Researcher: The target is the Clostridium tellurite resistance protein TerB: MFLKELNKEQGLAFINLVTEFALADENIKKEEEDLIRTYMKELDLEEEELGNLSYEESIKTIKNSSEKVKNIVYFELVRIGLVDEDYDIEEVDFLEKISKDLNISRAKKIQVANCFYNFSEKDGEAKLEEMAKDIIG

The starting nanobody, numbered sequentially, is: EVQLVESGGGLVQPGGSLTLSCAASGFNFTNAGMAWYRQAPGKKRELVAGVLSSGMANYMDSVKGRFTISRDNAKNSVYLQMNSLRAEDTAVYYCAARVILREDSTYWGQGTLVTVSS

The two are predicted to dock like this:
């Protein structure tokens, strides 16, 4: 997991964005909730710390971070969107909004998409992170 | 204590307009997805429109172009502007708050009745 490279302020911003992403769906999926709980554990965050940032503040925090941090955030948002194999229109629209707000290049979006397209469930999470290292930086 | 208080319902003629309001308290409003649902007699409750704290909104197909959801995060309020009302829009309208990582993922208001009739 690349989330350990985020500082606390970046971690709170990330959780806020991923929560907004999960709420874009008509039904909150158990798999999304489970992944968000995993994210919080890796970031060493508690539920009581959530809700201190607006969407705009979260975007500003990540946008003003290094390219590596922006790539990590984008990669993990794409990952949560694939958790149940189906994209809802609302989730696609929200991901596109975030990518524009964070100024993620078209080339980077293609690189991330190709990473997940080429990933096999048989390879496991460690292989996915290995494949993603060059994309993230 | 989570509270969602709807207002603005009433009787209106077809083609008319109403604005529904919902005042929220008892939770972090900026971290919740807000929505309007409706339930007509003998029918299941259905999502009408939702809005995220980012301002991003979604609508059921039958209300697109007629209804507008909005929220005012400073006032902890969400609104539903309903235009070009039809008899099929007659229902009890419920304000809802969707909060992730809670035991209950959705909190409901008591509802406000909208009747569209000649």

Modeller: Every structure and outcome here is a computed prediction, not a laboratory measurement.

Researcher: What do serine 53 to histidine and arginine 98 to methionine together do to the binder's affinity?

Modeller: They sharply reduce predicted affinity. Ser53 in CDR2 hydrogen-bonds to target Glu20, and Arg98 in CDR3 to the backbone of target Leu23 and Asp25. The mutant cannot be placed reliably on TerB. Losing those bonds may be why, but neither replacement can be blamed individually.

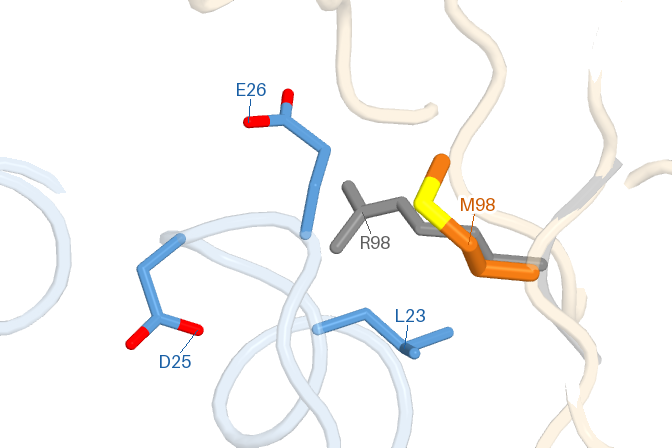
Arginine 98 to methionine, with the old side chain gray, the new one orange, and target Leu23, Asp25 and Glu26 blue. These views use one predicted model apiece and draw its polar contacts as dashes; a bond that most other predictions lack is treated as absent in the text.

Researcher: Does isoleucine 100 to leucine reduce affinity?

Modeller: No, predicted affinity holds, and the start remains the incumbent, our best so far. This CDR3 residue keeps target Thr19 and Ile28 and trades Ile36 for Glu33, suggesting that a similar aliphatic shape serves equally well.

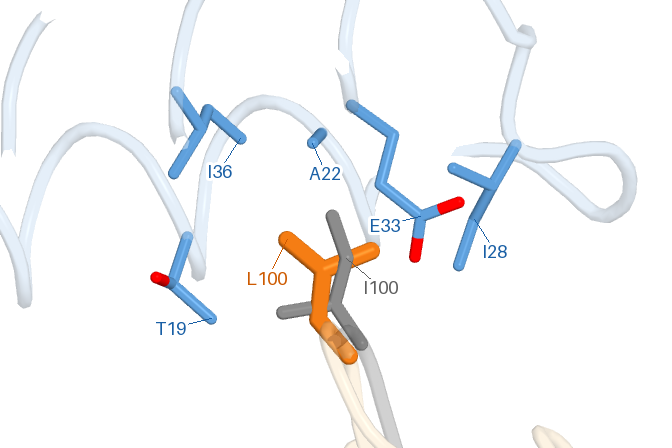
Isoleucine 100 to leucine, with target Thr19, Ile28, Glu33 and Ile36.

Researcher: Should the mutant with asparagine 28 to tyrosine and threonine 30 to asparagine bind worse than the incumbent?

Modeller: No, it is predicted to bind far better, and both CDR1 replacements carry forward. Tyr28 gives up a hydrogen bond to target Gly51 but lies against Gly51 and Asn52. Where Thr30 hardly reaches TerB, Asn30 hydrogen-bonds to target Asn52 and also touches its neighbours Leu53 and Ser54. Binder Phe29 and Asn31 gain hydrogen bonds too. The loops seem to mesh better, though the credit cannot be divided.

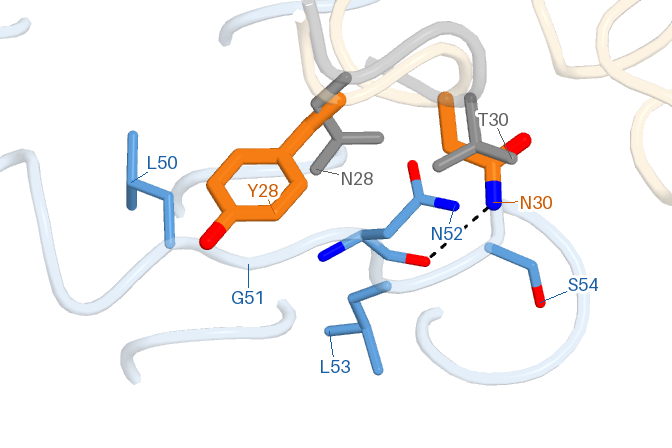
Asparagine 28 to tyrosine and threonine 30 to asparagine, with target Leu50 through Ser54.

Researcher: What is the impact of asparagine 31 to arginine on binding strength?

Modeller: Predicted strength increases, making this the incumbent. This CDR1 position exchanges a hydrogen bond to target Gly51's backbone for packing against Leu50, while binder Ile100 gains contact with target Glu33. The longer side chain's reach may help.

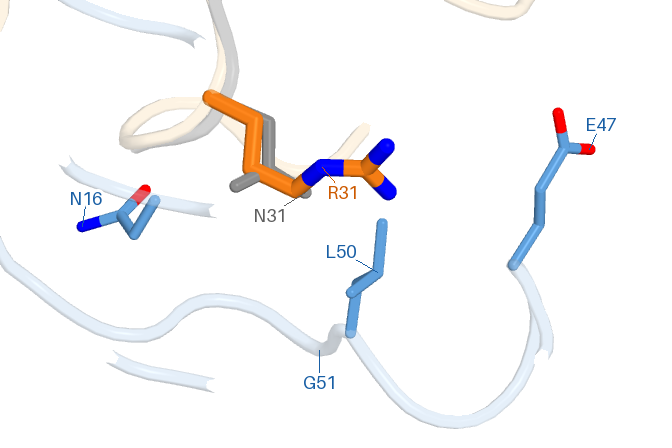
Asparagine 31 to arginine, with target Glu47, Leu50 and Gly51.

Researcher: Does arginine 31 to glutamine weaken or strengthen binding?

Modeller: Neither; modelled binding is steady, and Arg31 stays. Glutamine leaves target Leu50 and restores the bond to Gly51, so positive charge seems dispensable. Asparagine makes that bond too, so the contacts don't explain why it fares worse.

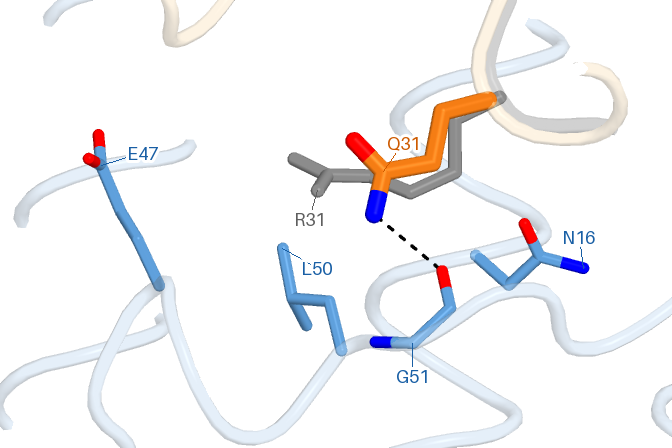
Arginine 31 to glutamine, with target Glu47, Leu50 and Gly51.

Researcher: What does isoleucine 100 to tyrosine do to affinity?

Modeller: It reduces predicted affinity. Tyrosine keeps most of isoleucine's partners and adds a hydrogen bond to target Glu33's backbone, but loses Ala22. A large ring with a polar tip probably fits this mostly nonpolar patch less well.

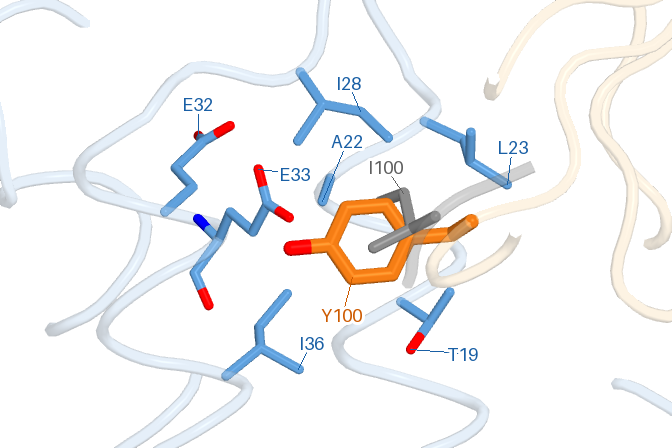
Isoleucine 100 to tyrosine, with target Ala22, Leu23, Ile28 and Glu33.

Researcher: Does methionine 56 to aspartate reduce affinity?

Modeller: Yes, computed affinity falls. Met56 in CDR2 rests on target Asp93, Phe94 and Lys97. Aspartate forms a salt bridge with Lys97 but loses Asp93. Placing a short, charged group beside an aromatic ring and another acid may cost more than the bridge returns.

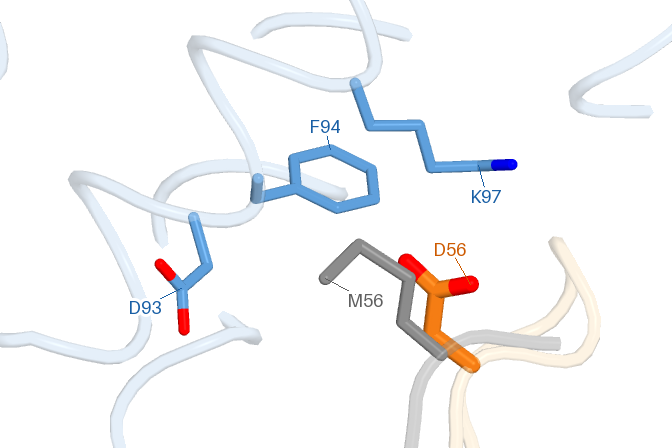
Methionine 56 to aspartate, with target Asp93, Phe94 and Lys97.

Researcher: Should the leucine 52 to glycine mutant bind worse than the incumbent?

Modeller: Yes, far worse in the prediction. Leu52 in CDR2 covers target Glu20, Leu23, Ala24 and Phe94, whereas glycine only grazes the surface. Binder Phe29 and Asn30 also lose backbone bonds to target Asn52, although Arg98 gains contacts with target Ile28. Leucine appears to be a hydrophobic anchor that helps position the other loops.

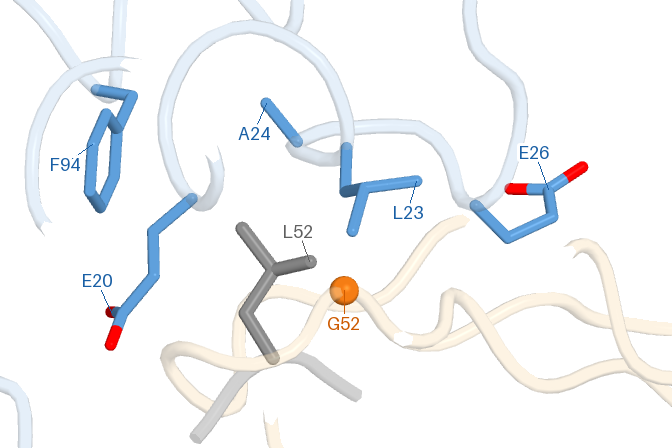
Leucine 52 to glycine, with target Glu20, Leu23, Ala24 and Phe94.

Researcher: How does isoleucine 100 to valine affect binding strength?

Modeller: Predicted strength is about the same, so Ile100 stays. Valine loses target Ala22 and Ile36 but retains Thr19, Leu23, Ile28 and Glu33. A smaller branched hydrocarbon apparently covers enough of the patch.

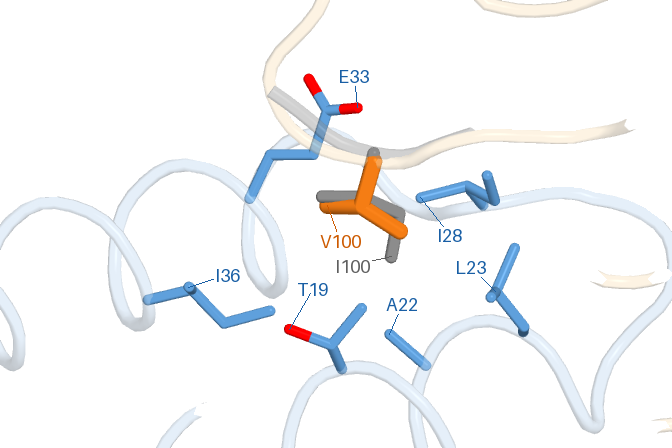
Isoleucine 100 to valine, with target Thr19, Ala22, Leu23 and Ile36.

Researcher: Does serine 54 to glycine weaken or strengthen binding?

Modeller: Neither, as modelled. The binder's CDR2 loses a side-chain hydrogen bond to target Glu20 and contact with Tyr55, but its backbone bond to Glu20 survives. Serine stays, though its side chain seems to add little.

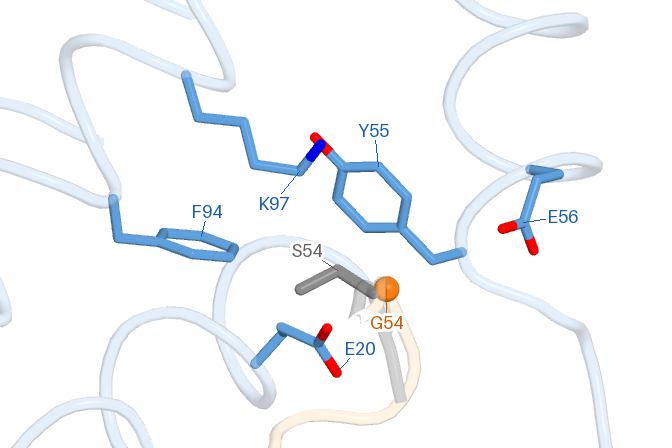
Serine 54 to glycine, with target Glu20 and Tyr55.

Researcher: What does methionine 56 to phenylalanine do to affinity?

Modeller: It leaves predicted affinity about level, and Met56 stays. The ring meets the same target residues, Asp93, Phe94 and Lys97, with some shifts in CDR3 packing. Set beside aspartate, this suggests the site prefers a sizeable nonpolar group.

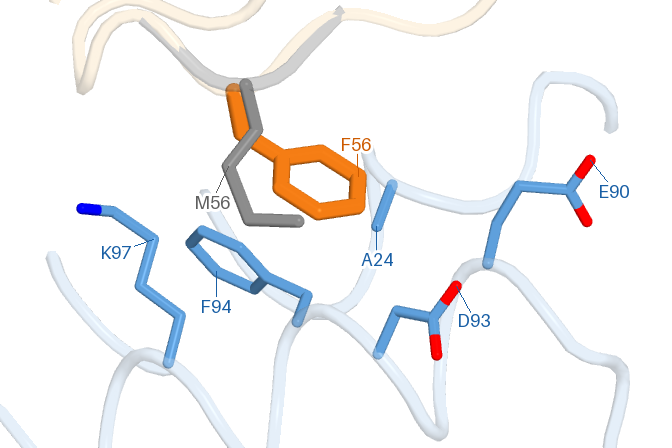
Methionine 56 to phenylalanine, with target Asp93, Phe94 and Lys97.

Researcher: Does isoleucine 100 to histidine reduce affinity?

Modeller: Yes, predicted affinity drops. Of isoleucine's target partners, histidine keeps only Thr19, and binder Arg98 loses its bond to target Leu23's backbone. The polar ring seems a poor substitute for aliphatic packing.

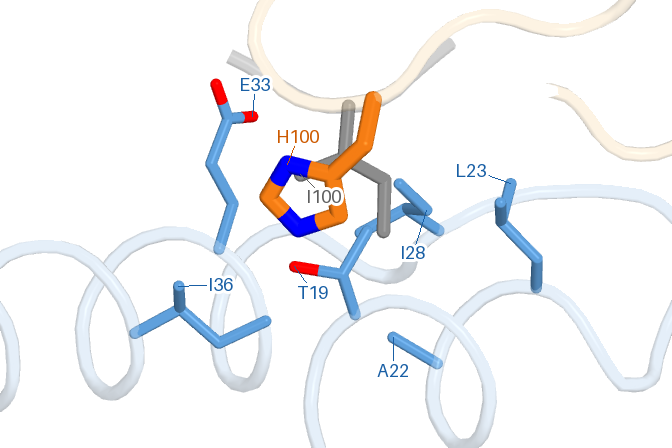
Isoleucine 100 to histidine, with target Thr19, Leu23, Ile28 and Ile36.

Researcher: Should the arginine 31 to tryptophan mutant bind worse than the incumbent?

Modeller: Yes, it is expected to bind worse. Tryptophan keeps target Leu50, adds Ile15, Asn16, Thr19 and Leu53, and hydrogen-bonds to Gly51. Binder Arg102 also gains a salt bridge with target Glu47. However, binder Tyr28, Phe29 and Asn30 each lose an interaction with target Asn52, so accommodating the bulky ring may disturb a more valuable loop pairing.

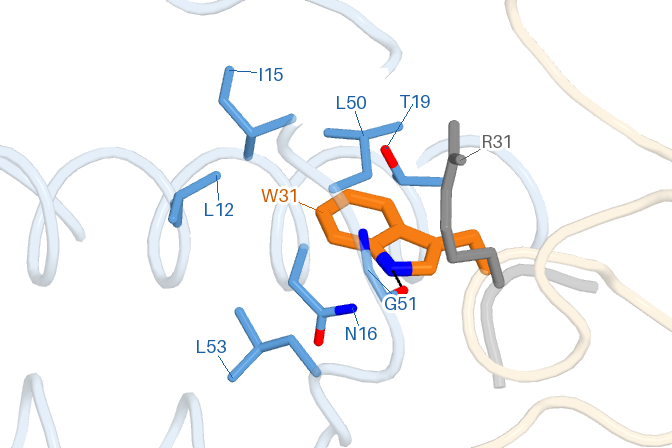
Arginine 31 to tryptophan, with target Ile15, Asn16, Thr19, Leu50 and Leu53.

Researcher: Do tyrosine 28 to phenylalanine and serine 53 to glutamate together weaken or strengthen binding?

Modeller: Neither; predicted binding is steady, and the incumbent stands. Phe28 still touches target Gly51 and Asn52. Glu53 keeps the backbone bond to target Glu20 but replaces serine's side-chain bond with a nearby like charge. New contacts with target Ser54 and Tyr55 may compensate, though the two replacements could also mask each other.

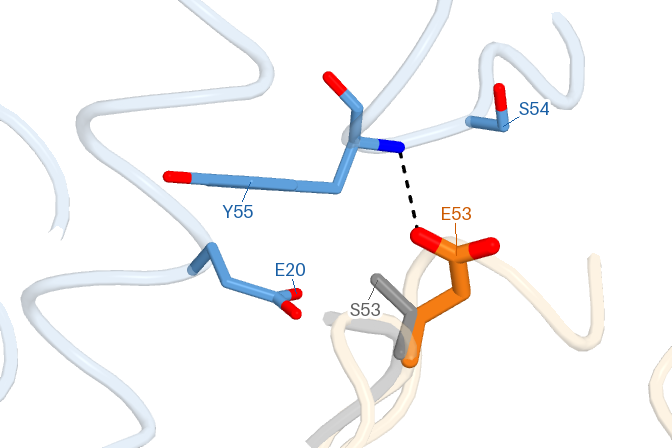
Serine 53 to glutamate, with target Glu20, Ser54 and Tyr55.

Researcher: What is the impact of serine 105 to histidine?

Modeller: Predicted binding strength increases, and this mutant becomes the incumbent. Ser105 in CDR3 has no lasting contact with TerB, whereas histidine leans on target Ile28 and hydrogen-bonds to Glu33. That added reach seems to outweigh binder Ile100's lost contacts with target Ala22 and Glu33.

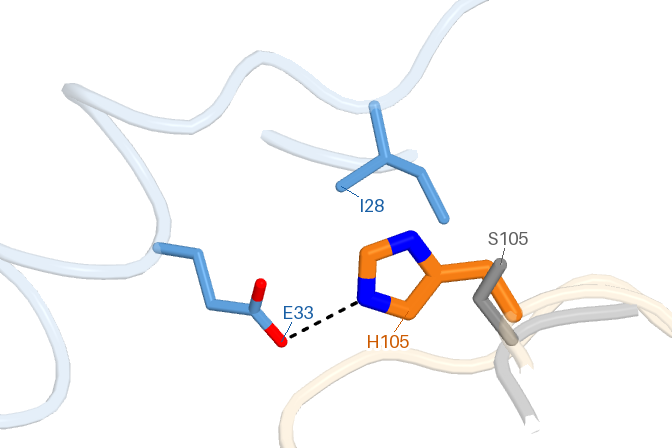
Serine 105 to histidine, with target Ile28 and Glu33.

Researcher: With His105 in place, what does isoleucine 100 to histidine do to affinity?

Modeller: It again reduces predicted affinity. This time histidine keeps target Thr19, Ile28 and Ile36 and trades Leu23 for Glu33, but binder Leu101 loses its backbone bond to that glutamate. In both settings a neighbouring hydrogen bond goes, suggesting that the ring unsettles CDR3.

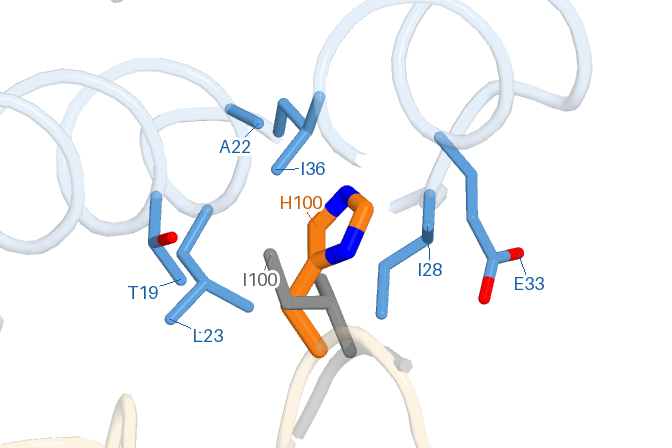
Isoleucine 100 to histidine, with target Thr19, Leu23, Glu33 and Ile36.

Researcher: Which design is best overall?

Modeller: The one carrying Tyr28, Asn30, Arg31 and His105, predicted to bind far better than the start and with a confidently modelled interface: EVQLVESGGGLVQPGGSLTLSCAASGFYFNRAGMAWYRQAPGKKRELVAGVLSSGMANYMDSVKGRFTISRDNAKNSVYLQMNSLRAEDTAVYYCAARVILREDHTYWGQGTLVTVSS

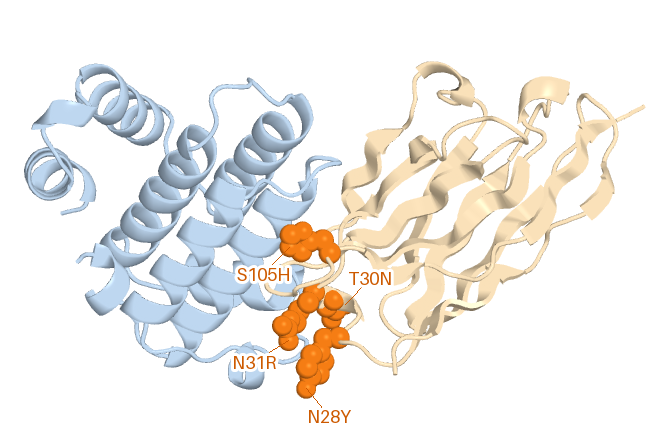
The final complex, with TerB pale blue, the binder pale orange and side chains that differ from the start as orange spheres.

Researcher: What does this target want from a binder?

Modeller: The predictions favor nonpolar side chains at three binder positions: leucine at 52 against target Leu23, Ala24 and Phe94; methionine or phenylalanine at 56, also on Phe94; and isoleucine, leucine or valine at 100 against target Thr19 and Ile28.

Around these, they favor binder Tyr28 and Asn30 together along the target's Gly51 to Ser54 loop, a long, flexible arginine or glutamine at binder position 31, and histidine at 105 reaching target Glu33. Binder Arg98's bonds to the target backbone look worth keeping, though its role is never isolated, while binder position 54 tolerates glycine.

They disfavor glycine at 52, aspartate at 56, polar rings at 100, tryptophan at 31, and histidine at 53 combined with methionine at 98. Extra contacts seem a poor trade when they cost the backbone bonds to target Asn52.